A protein surface that mixes exposed hydrocarbon with acidic side chains poses a double problem. A binder has to shield the nonpolar groups from water without burying carboxylates that have no partner. The acyl carrier protein of Owenweeksia hongkongensis presents such a surface, and the binder here is a nanobody.

Target sequence: MSPAEVSEELLKFIQENLVDASLELTSKTDLHNVAGIDSMAMVEIILFIERKFGVSFSDDELNPKIFISVEVLSEAVLTHD

Starting nanobody: QVKLEESGGGLVQAGGSLRLSCAASGRTISSNNVGWFRQTPGKERELVAAISSDGSVTHYADSVKGRFTISRDNAKSTVYLQMNSLKPEDTAVYYCAADSGDPYGLYWGPGTQVTVSS

Here is the predicted structure of the unmutated complex.
């Protein structure tokens, strides 16, 4: 799975399902403070990642650090074993 | 505005079991992903478990893996959290939540208290 593929899938999912259509989501958009991603939206993203990429994050990995942006989240998916 | 209703909480001794239920009043949640969260006074709510709308994907917090099982019965529009081998540290108010962005918005219910005595 390439970095571009992971980022593209995450951007598409979040843009289509979790944020207002008028928001221009990019890989660097602040997911919490700009895109308004809340606790349940984070659950939606976690379940999507597990279904699409087969990656399951531990509690320590699910701290706010990985939900900063799609760029950070994509890196976490790619480096996860 | 649609509220989720949690049920099945109570007082149980350590090592015991409880089964929590989550349903929405006046509508179904069979097309929604659902998460169970818990909160103790003075702490932030933490994710306990989550299940996809079709039940094919689940996620568990590290502290509950192997002891708790999330499941759903979409014919009854109900999501369950089976809690086995309960510990005093599982004592909390348990909340279910469903995905946001629905025209009506799905909101946290009042929660159900689980108290595990030592």
């Amino acid at each position: 799975m390439s970095p571009a593929e992971v980022s593209e899938e995450l951007l598409k999912f979040i843009q289509e399902n979790l944020v207002d259509a008028s928001l221009e989501l990019t890989s660097k958009t602040d997911l919490h403070n700009v895109a308004g991603i809340d606790s349940m939206a984070m659950v939606e993203i976690i379940l999507f990642i597990e279904r699409k990429f087969g990656v399951s994050f531990s509690d320590d990995e699910l701290n706010p650090k990985i939900f900063i942006s799609v760029e950070v989240l994509s890196e976490a998916v790619l480096t996860h074993d | 505005q649609v509220k989720l209703e949690e049920s099945g909480g109570g007082l149980v001794q350590a090592g015991g079991s409880l089964r929590l239920s989550c349903a929405a009043s006046g509508r179904t949640i069979s097309s929604n992903n659902v998460g169970w969260f818990r909160q103790t006074p003075g702490k932030e709510r933490e994710l306990v478990a989550a299940i996809s709308s079709d039940g094919s994907v689940t996620h568990y917090a590290d502290s509950v893996k192997g002891r708790f099982t999330i499941s759903r019965d979409n014919a009854k529009s109900t999501v369950y959290l089976q809690m086995n081998s309960l510990k005093p540290e599982d004592t909390a108010v348990y909340y279910c939540a469903a995905d946001s962005g629905d025209p009506y918005g799905l909101y946290w219910g009042p929660g159900t208290q689980v108290t595990v005595s030592s």

All structures and effects on binding are computed rather than measured, and they may be mistaken. Residues are numbered sequentially along each chain, not by an antibody scheme.

In the starting model, binder framework residues F37 and L47 rest against target V43, while A50, V57 and H59 of CDR2 cover target I46, L47, E50 and R51. Binder S52 and S56 hydrogen-bond to target R51, and binder D54 forms a salt bridge with it. Target E44 accepts a hydrogen bond from binder N33 but also lies near the like charge of binder D99. This design is the current lead until a mutant improves on it.

The mutant V34I+A98M is predicted to be tolerated, with little change either way, and the current lead stays. Both positions only graze target M40 before and after mutation, so the added bulk apparently finds little to do. Binder F37 gains contact with that methionine, to no evident benefit.

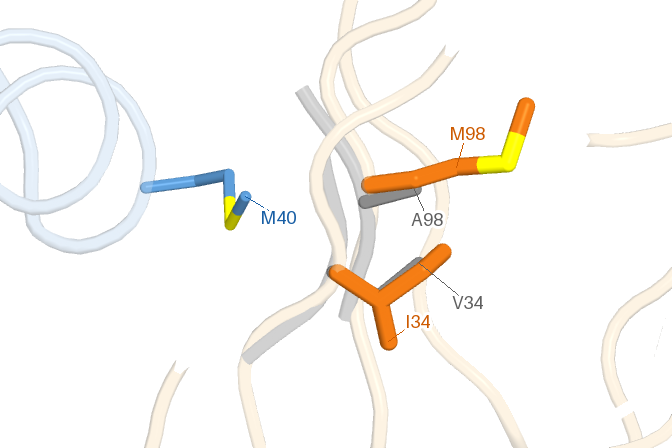
V34I+A98M is shown near target M40, with old side chains in gray, new ones in orange and target residues in blue. Dashes in these pictures mark polar contacts in a single prediction; the text counts only contacts that most of the models share.

S52I+D54E is predicted to bind far worse. Isoleucine cannot replace the serine's hydrogen bond to target R51, and the longer glutamate may misplace the salt bridge. Both explanations are tentative, because the mutant cannot be placed reliably on the target.

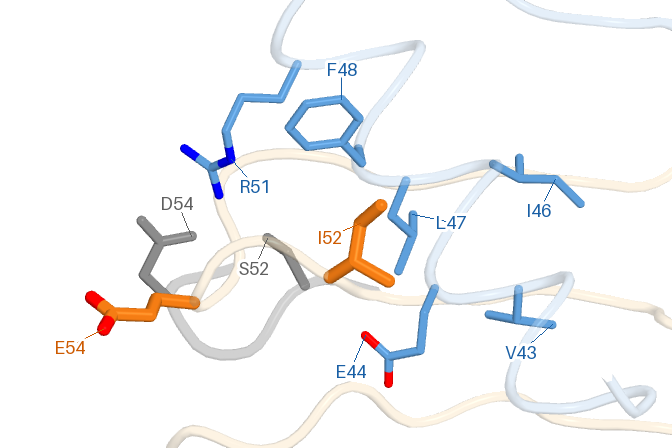
S52I+D54E is overlaid on the earlier pose, near target L47, F48 and R51.

For A50Y+S100D, the predicted effect is severely damaging, and no convincing complex emerges. Binder A50 sits against target L47, where a tyrosine ring may not fit. Binder S100 has no lasting contact to lose, but aspartate adds negative charge near an acidic target.

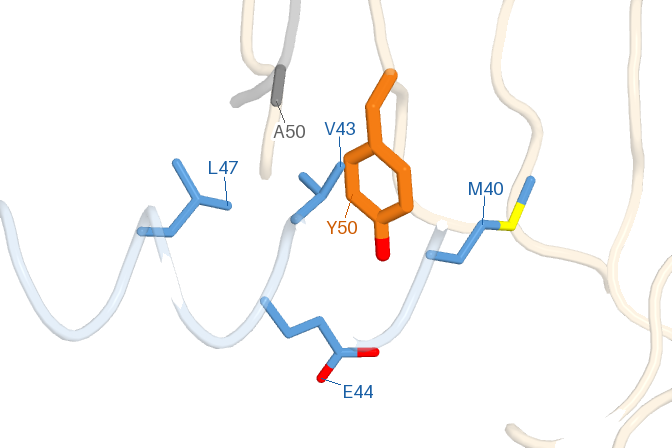
A50Y is shown with target M40, V43, E44 and L47.

S52W+G101H+L106Y is predicted to be advantageous and becomes the current lead. Where serine offers one hydrogen bond, tryptophan spreads across target F13, L47, F48 and R51. Binder Y106 lies against target M40, A41 and E44, whereas the leucine makes no persistent contact. Position 101 stays unengaged.

Binder D54 and S56 lose their polar links to target R51, and binder N33 fits less closely against target E44. Burying nonpolar surface under aromatic rings plausibly outweighs these losses, although no single mutation can take the credit.

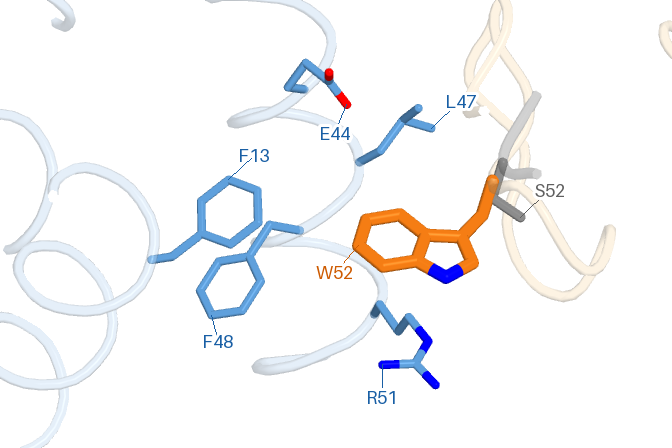
S52W is shown among target F13, L47, F48 and R51.

G35Y+Y104K+Y106S is predicted to be very harmful. It removes the ring at binder 106 and the tyrosine at 104, which hydrogen-bonds to target D20 in the current lead. It also puts a large ring in place of a glycine that just reaches target M40. No dependable bound structure is available to separate these effects.

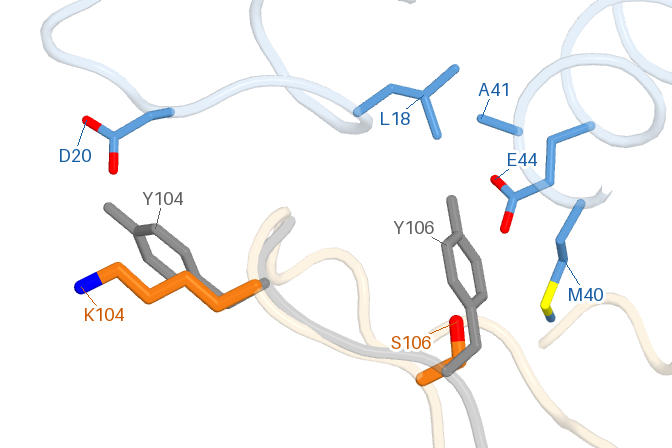
Y104K and Y106S are shown with target L18, D20, M40 and E44.

With V34A+V57T+P103G, the nanobody is predicted to bind worse. Position 34 remains marginal, and threonine keeps the valine's contacts with target E50 and R51. Glycine, however, gives up the proline's contacts with target L18 and V19 and may loosen CDR3. Binder D54 and S56 regain their links to target R51, but this does not compensate.

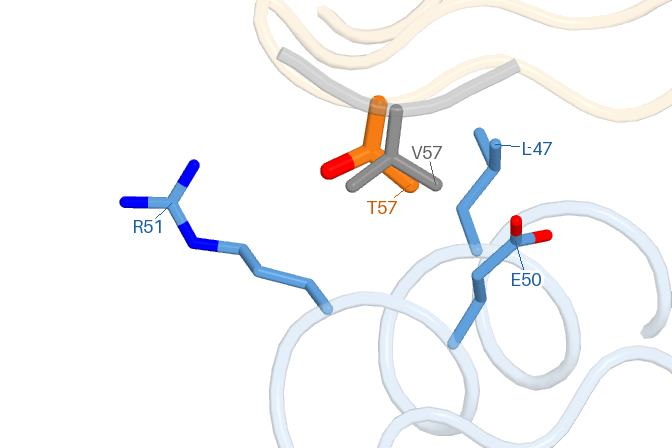
V57T is shown beside target L47, E50 and R51.

N33K+I51Y+H59F is predicted to bind much worse, and its placement is uncertain. The mutations replace the asparagine bonded to target E44, the histidine resting on target I46 and an isoleucine at the edge of target L47. Lysine complements glutamate in charge, but it may be too long for this spot.

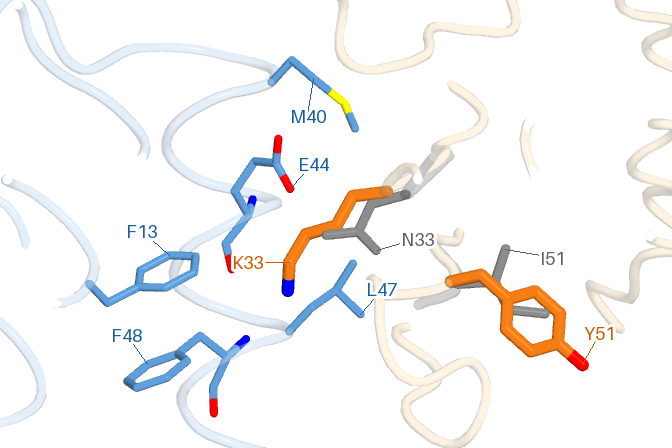
N33K and I51Y are overlaid on the earlier pose, near target E44, L47 and F48.

The pair V57L+Y106R is predicted to be damaging. Leucine adds target L47 to the valine's contacts. Arginine forms a salt bridge with target D38 and a hydrogen bond to the backbone of target L18, keeping contact with M40 but leaving A41 and E44. The new polar bonds may not repay the loss of the ring and the cost of stripping water from the charges.

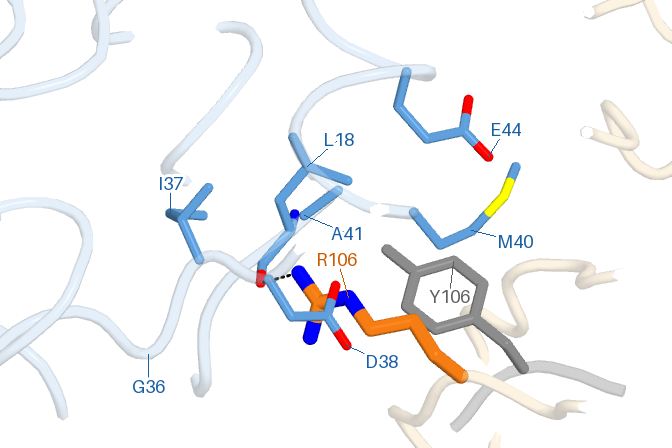
Y106R is shown with target L18, D38, M40, A41 and E44.

W52F+H59Y+D99K is predicted to be strongly damaging and yields no trustworthy complex. Lysine should relieve the repulsion between binder D99 and target E44. However, phenylalanine offers less surface than tryptophan to the patch around target F48, and tyrosine may crowd target I46.

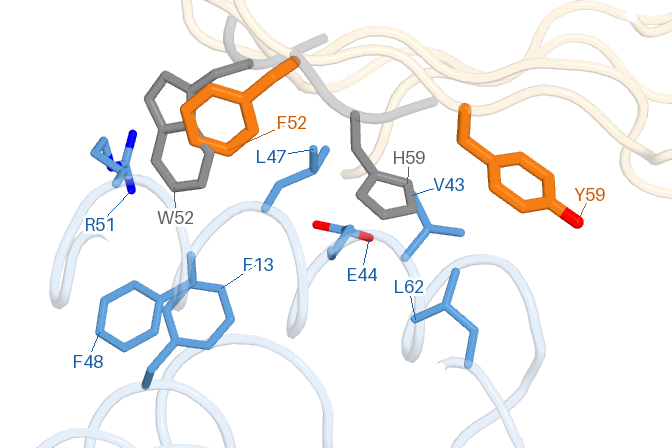
W52F and H59Y are shown with target F13, V43, L47, F48 and R51.

G35A+S56R+T58R is predicted to bind far worse. The original residues only brush target M40, R51 and L47, respectively, so lost contacts do not explain the result. The arginines might repel target R51, but the mutant's orientation is too uncertain to tell.

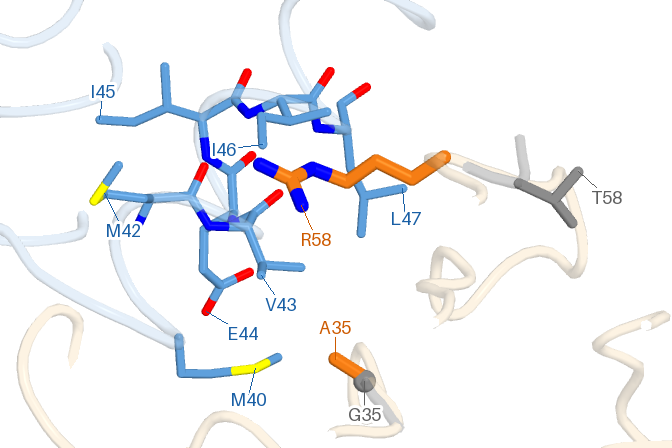
G35A and T58R are overlaid on the earlier pose, near target M40, V43 and L47.

The combination N33R+D99T+Y106A is predicted to be highly harmful, leaving no well-defined binding mode. All three original side chains touch target E44. Losing the asparagine's hydrogen bond and the tyrosine's broad contact probably costs more than removing the aspartate's charge can return.

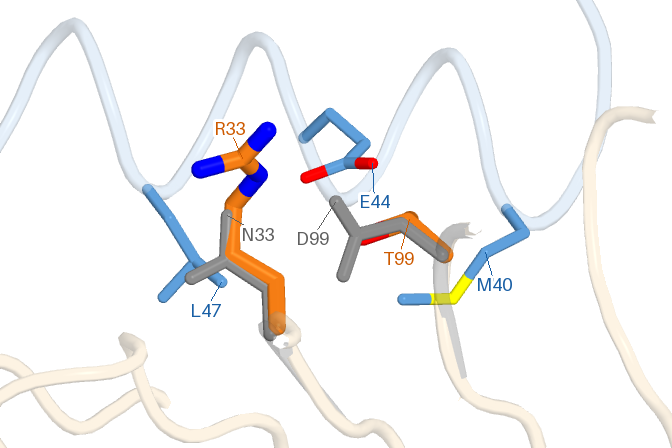
N33R and D99T are overlaid on the earlier pose, near target M40, E44 and L47.

V57I+Y106K is predicted to bind worse. Isoleucine preserves the contacts with target E50 and R51. Lysine stays against target M40 and A41 and pairs with D38, but loses the tyrosine's contact with E44. As with arginine at this position, a new salt bridge does not guarantee a better mutant.

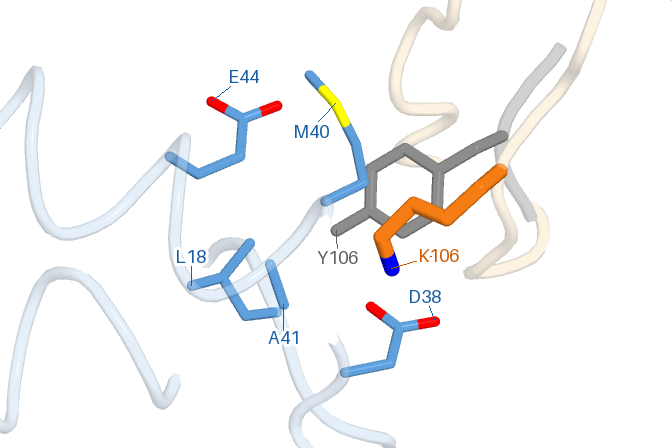
Y106K is shown with target D38, M40, A41 and E44.

A97L+D99R+Y106E is predicted to be helpful, and all three mutations pass into the current lead. Arginine turns a repulsion from target E44 into salt bridges with both D38 and E44, while lying against M40. Leucine extends the alanine's contact with target M40 to S39. Glutamate trades the tyrosine's packing for hydrogen bonds to the backbone of target S39 and M40.

Those target residues begin a helix, where free backbone NH groups suit a carboxylate, and binder R99 may offset the repulsion between binder E106 and target D38. Elsewhere, binder W108 reaches target S39, while binder F37 and L47 give up some contacts.

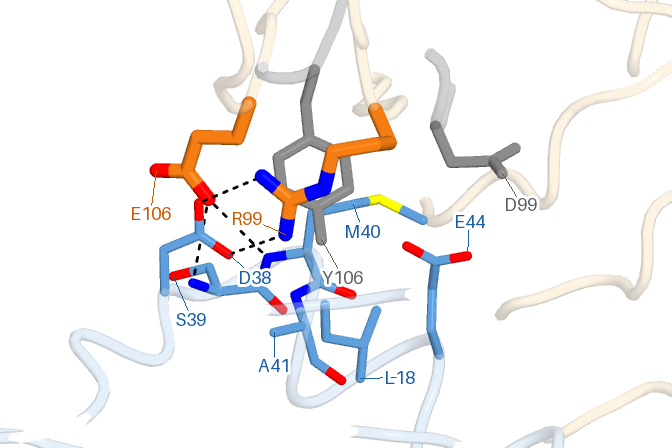
D99R and Y106E are shown with target D38, S39, M40 and E44.

N33Y+W52R+R99M is predicted to be severely harmful, with no credible bound arrangement. Methionine cannot form the arginine's salt bridges, and tyrosine replaces the amide bonded to target E44. At binder 52, a positive charge takes the place of the ring beside target L47, F48 and R51. Any of these could be responsible.

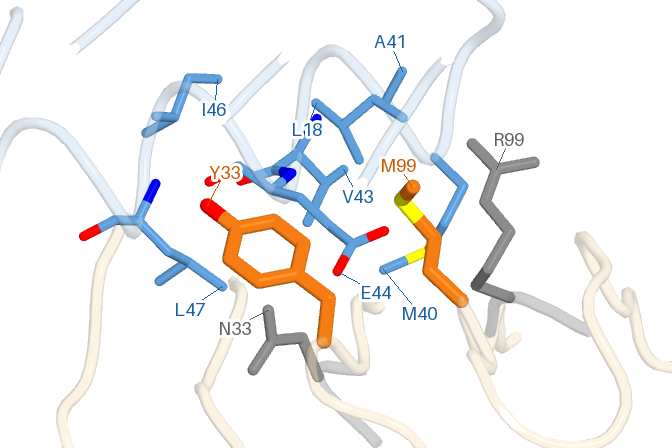
N33Y and R99M are overlaid on the earlier pose, near target M40, E44 and L47.

The mutant V34W+A50S+R99K is predicted to bind much worse and cannot be positioned with confidence. Lysine keeps the charge but may not span target D38 and E44 as arginine does. Serine brings a hydroxyl to nonpolar target L47, and tryptophan, at a position that hardly meets the target, may disturb the nanobody's own core.

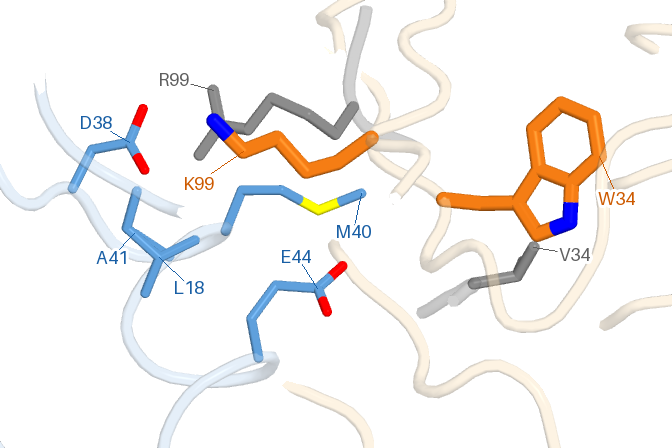
V34W and R99K are shown with target D38, M40 and E44.

V34M+G35N+Y104R is predicted to be very damaging. Arginine keeps the tyrosine's hydrogen bond to the backbone of target L18, adds one to V19 and lies against V19 and D20. Position 34 loses its faint contact with target M40, and the asparagine only skims target V43 and E44. Binder F37, L97 and E106 lose close contact with target V43, S39 and D38, respectively. Although other contacts form, this suggests that bulk at 34 and 35 shifts the interface unfavorably.

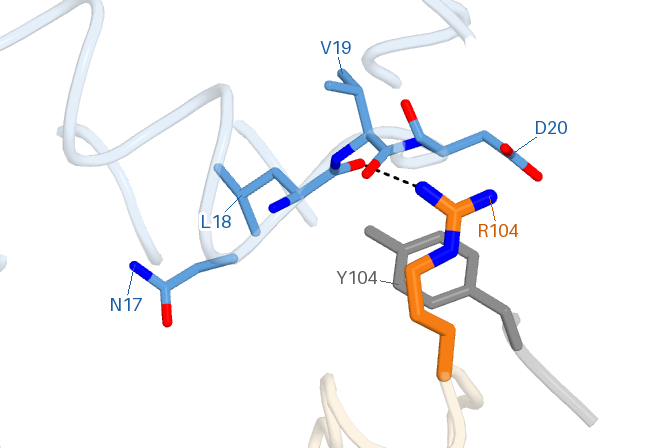
Y104R is shown with target N17, L18, V19 and D20.

Y104R+G105Q is predicted to bind better and becomes the current lead. In place of the tyrosine's bond to target L18, arginine hydrogen-bonds to the backbone of target E16, N17 and V19 and lies along N17, L18 and V19. A helix ends here, and its exposed carbonyls should suit a positive hydrogen-bond donor. Glutamine, like the glycine, only grazes target D38.

Binder R99 exchanges its salt bridge to target E44 for a bond to the backbone of target L18. Binder W52 and L47 regain target F13 and V43, respectively, while binder W108 leaves target S39. Because Y104R also occurs in the preceding mutant, the damage there probably comes from V34M or G35N, although G105Q may help here by shaping the loop.

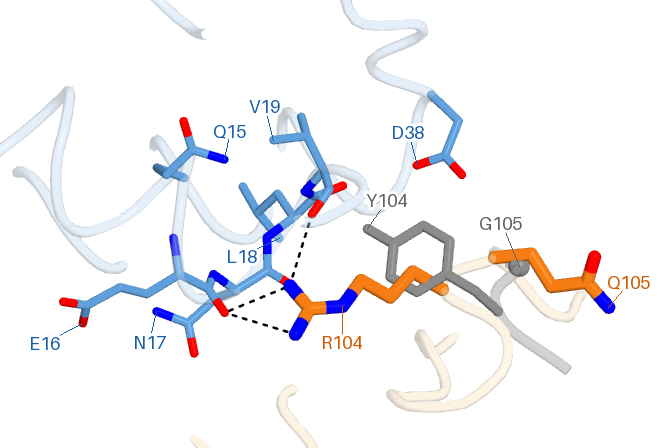
Y104R+G105Q is shown with target E16, N17, L18, V19 and D38.

The best design overall is therefore S52W+A97L+D99R+G101H+Y104R+G105Q+L106E. It is predicted to bind far better than the start, and its interface is modelled with confidence.

Final nanobody: QVKLEESGGGLVQAGGSLRLSCAASGRTISSNNVGWFRQTPGKERELVAAIWSDGSVTHYADSVKGRFTISRDNAKSTVYLQMNSLKPEDTAVYYCLARSHDPRQEYWGPGTQVTVSS

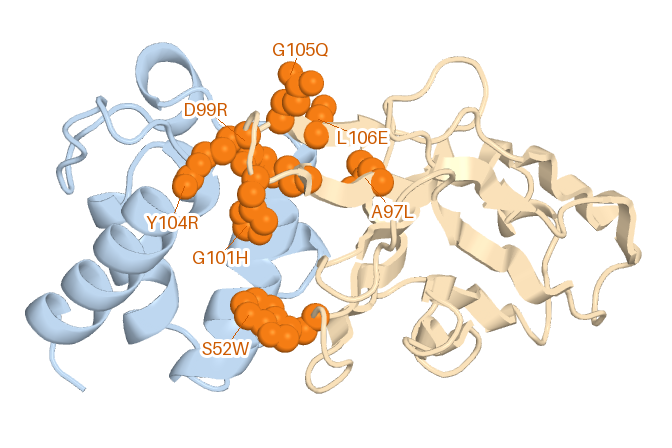
The final complex is shown with the target in pale blue, the binder in pale orange and the side chains that differ from the start as orange spheres.

The predictions favor a binder that covers this target's nonpolar surface and places charges at its helix ends. Tryptophan at binder 52 covers target F13, L47, F48 and R51, leucine at 97 meets target M40, and binder F37 and L47 meet target V43. Arginine at 99 pairs with target D38, arginine at 104 engages the target backbone around N17, and glutamate at 106, alongside R99, accepts hydrogen bonds from the backbone of target S39 and M40.

The predictions also favor keeping binder N33 as a compact partner for target E44, small residues at 35 and 50, valine at 57, histidine at 59 and proline at 103. They disfavor extra arginines in CDR2 and basic or very small side chains at 106. Since every mutant combines several mutations, each of these preferences is an inference from the combinations tried.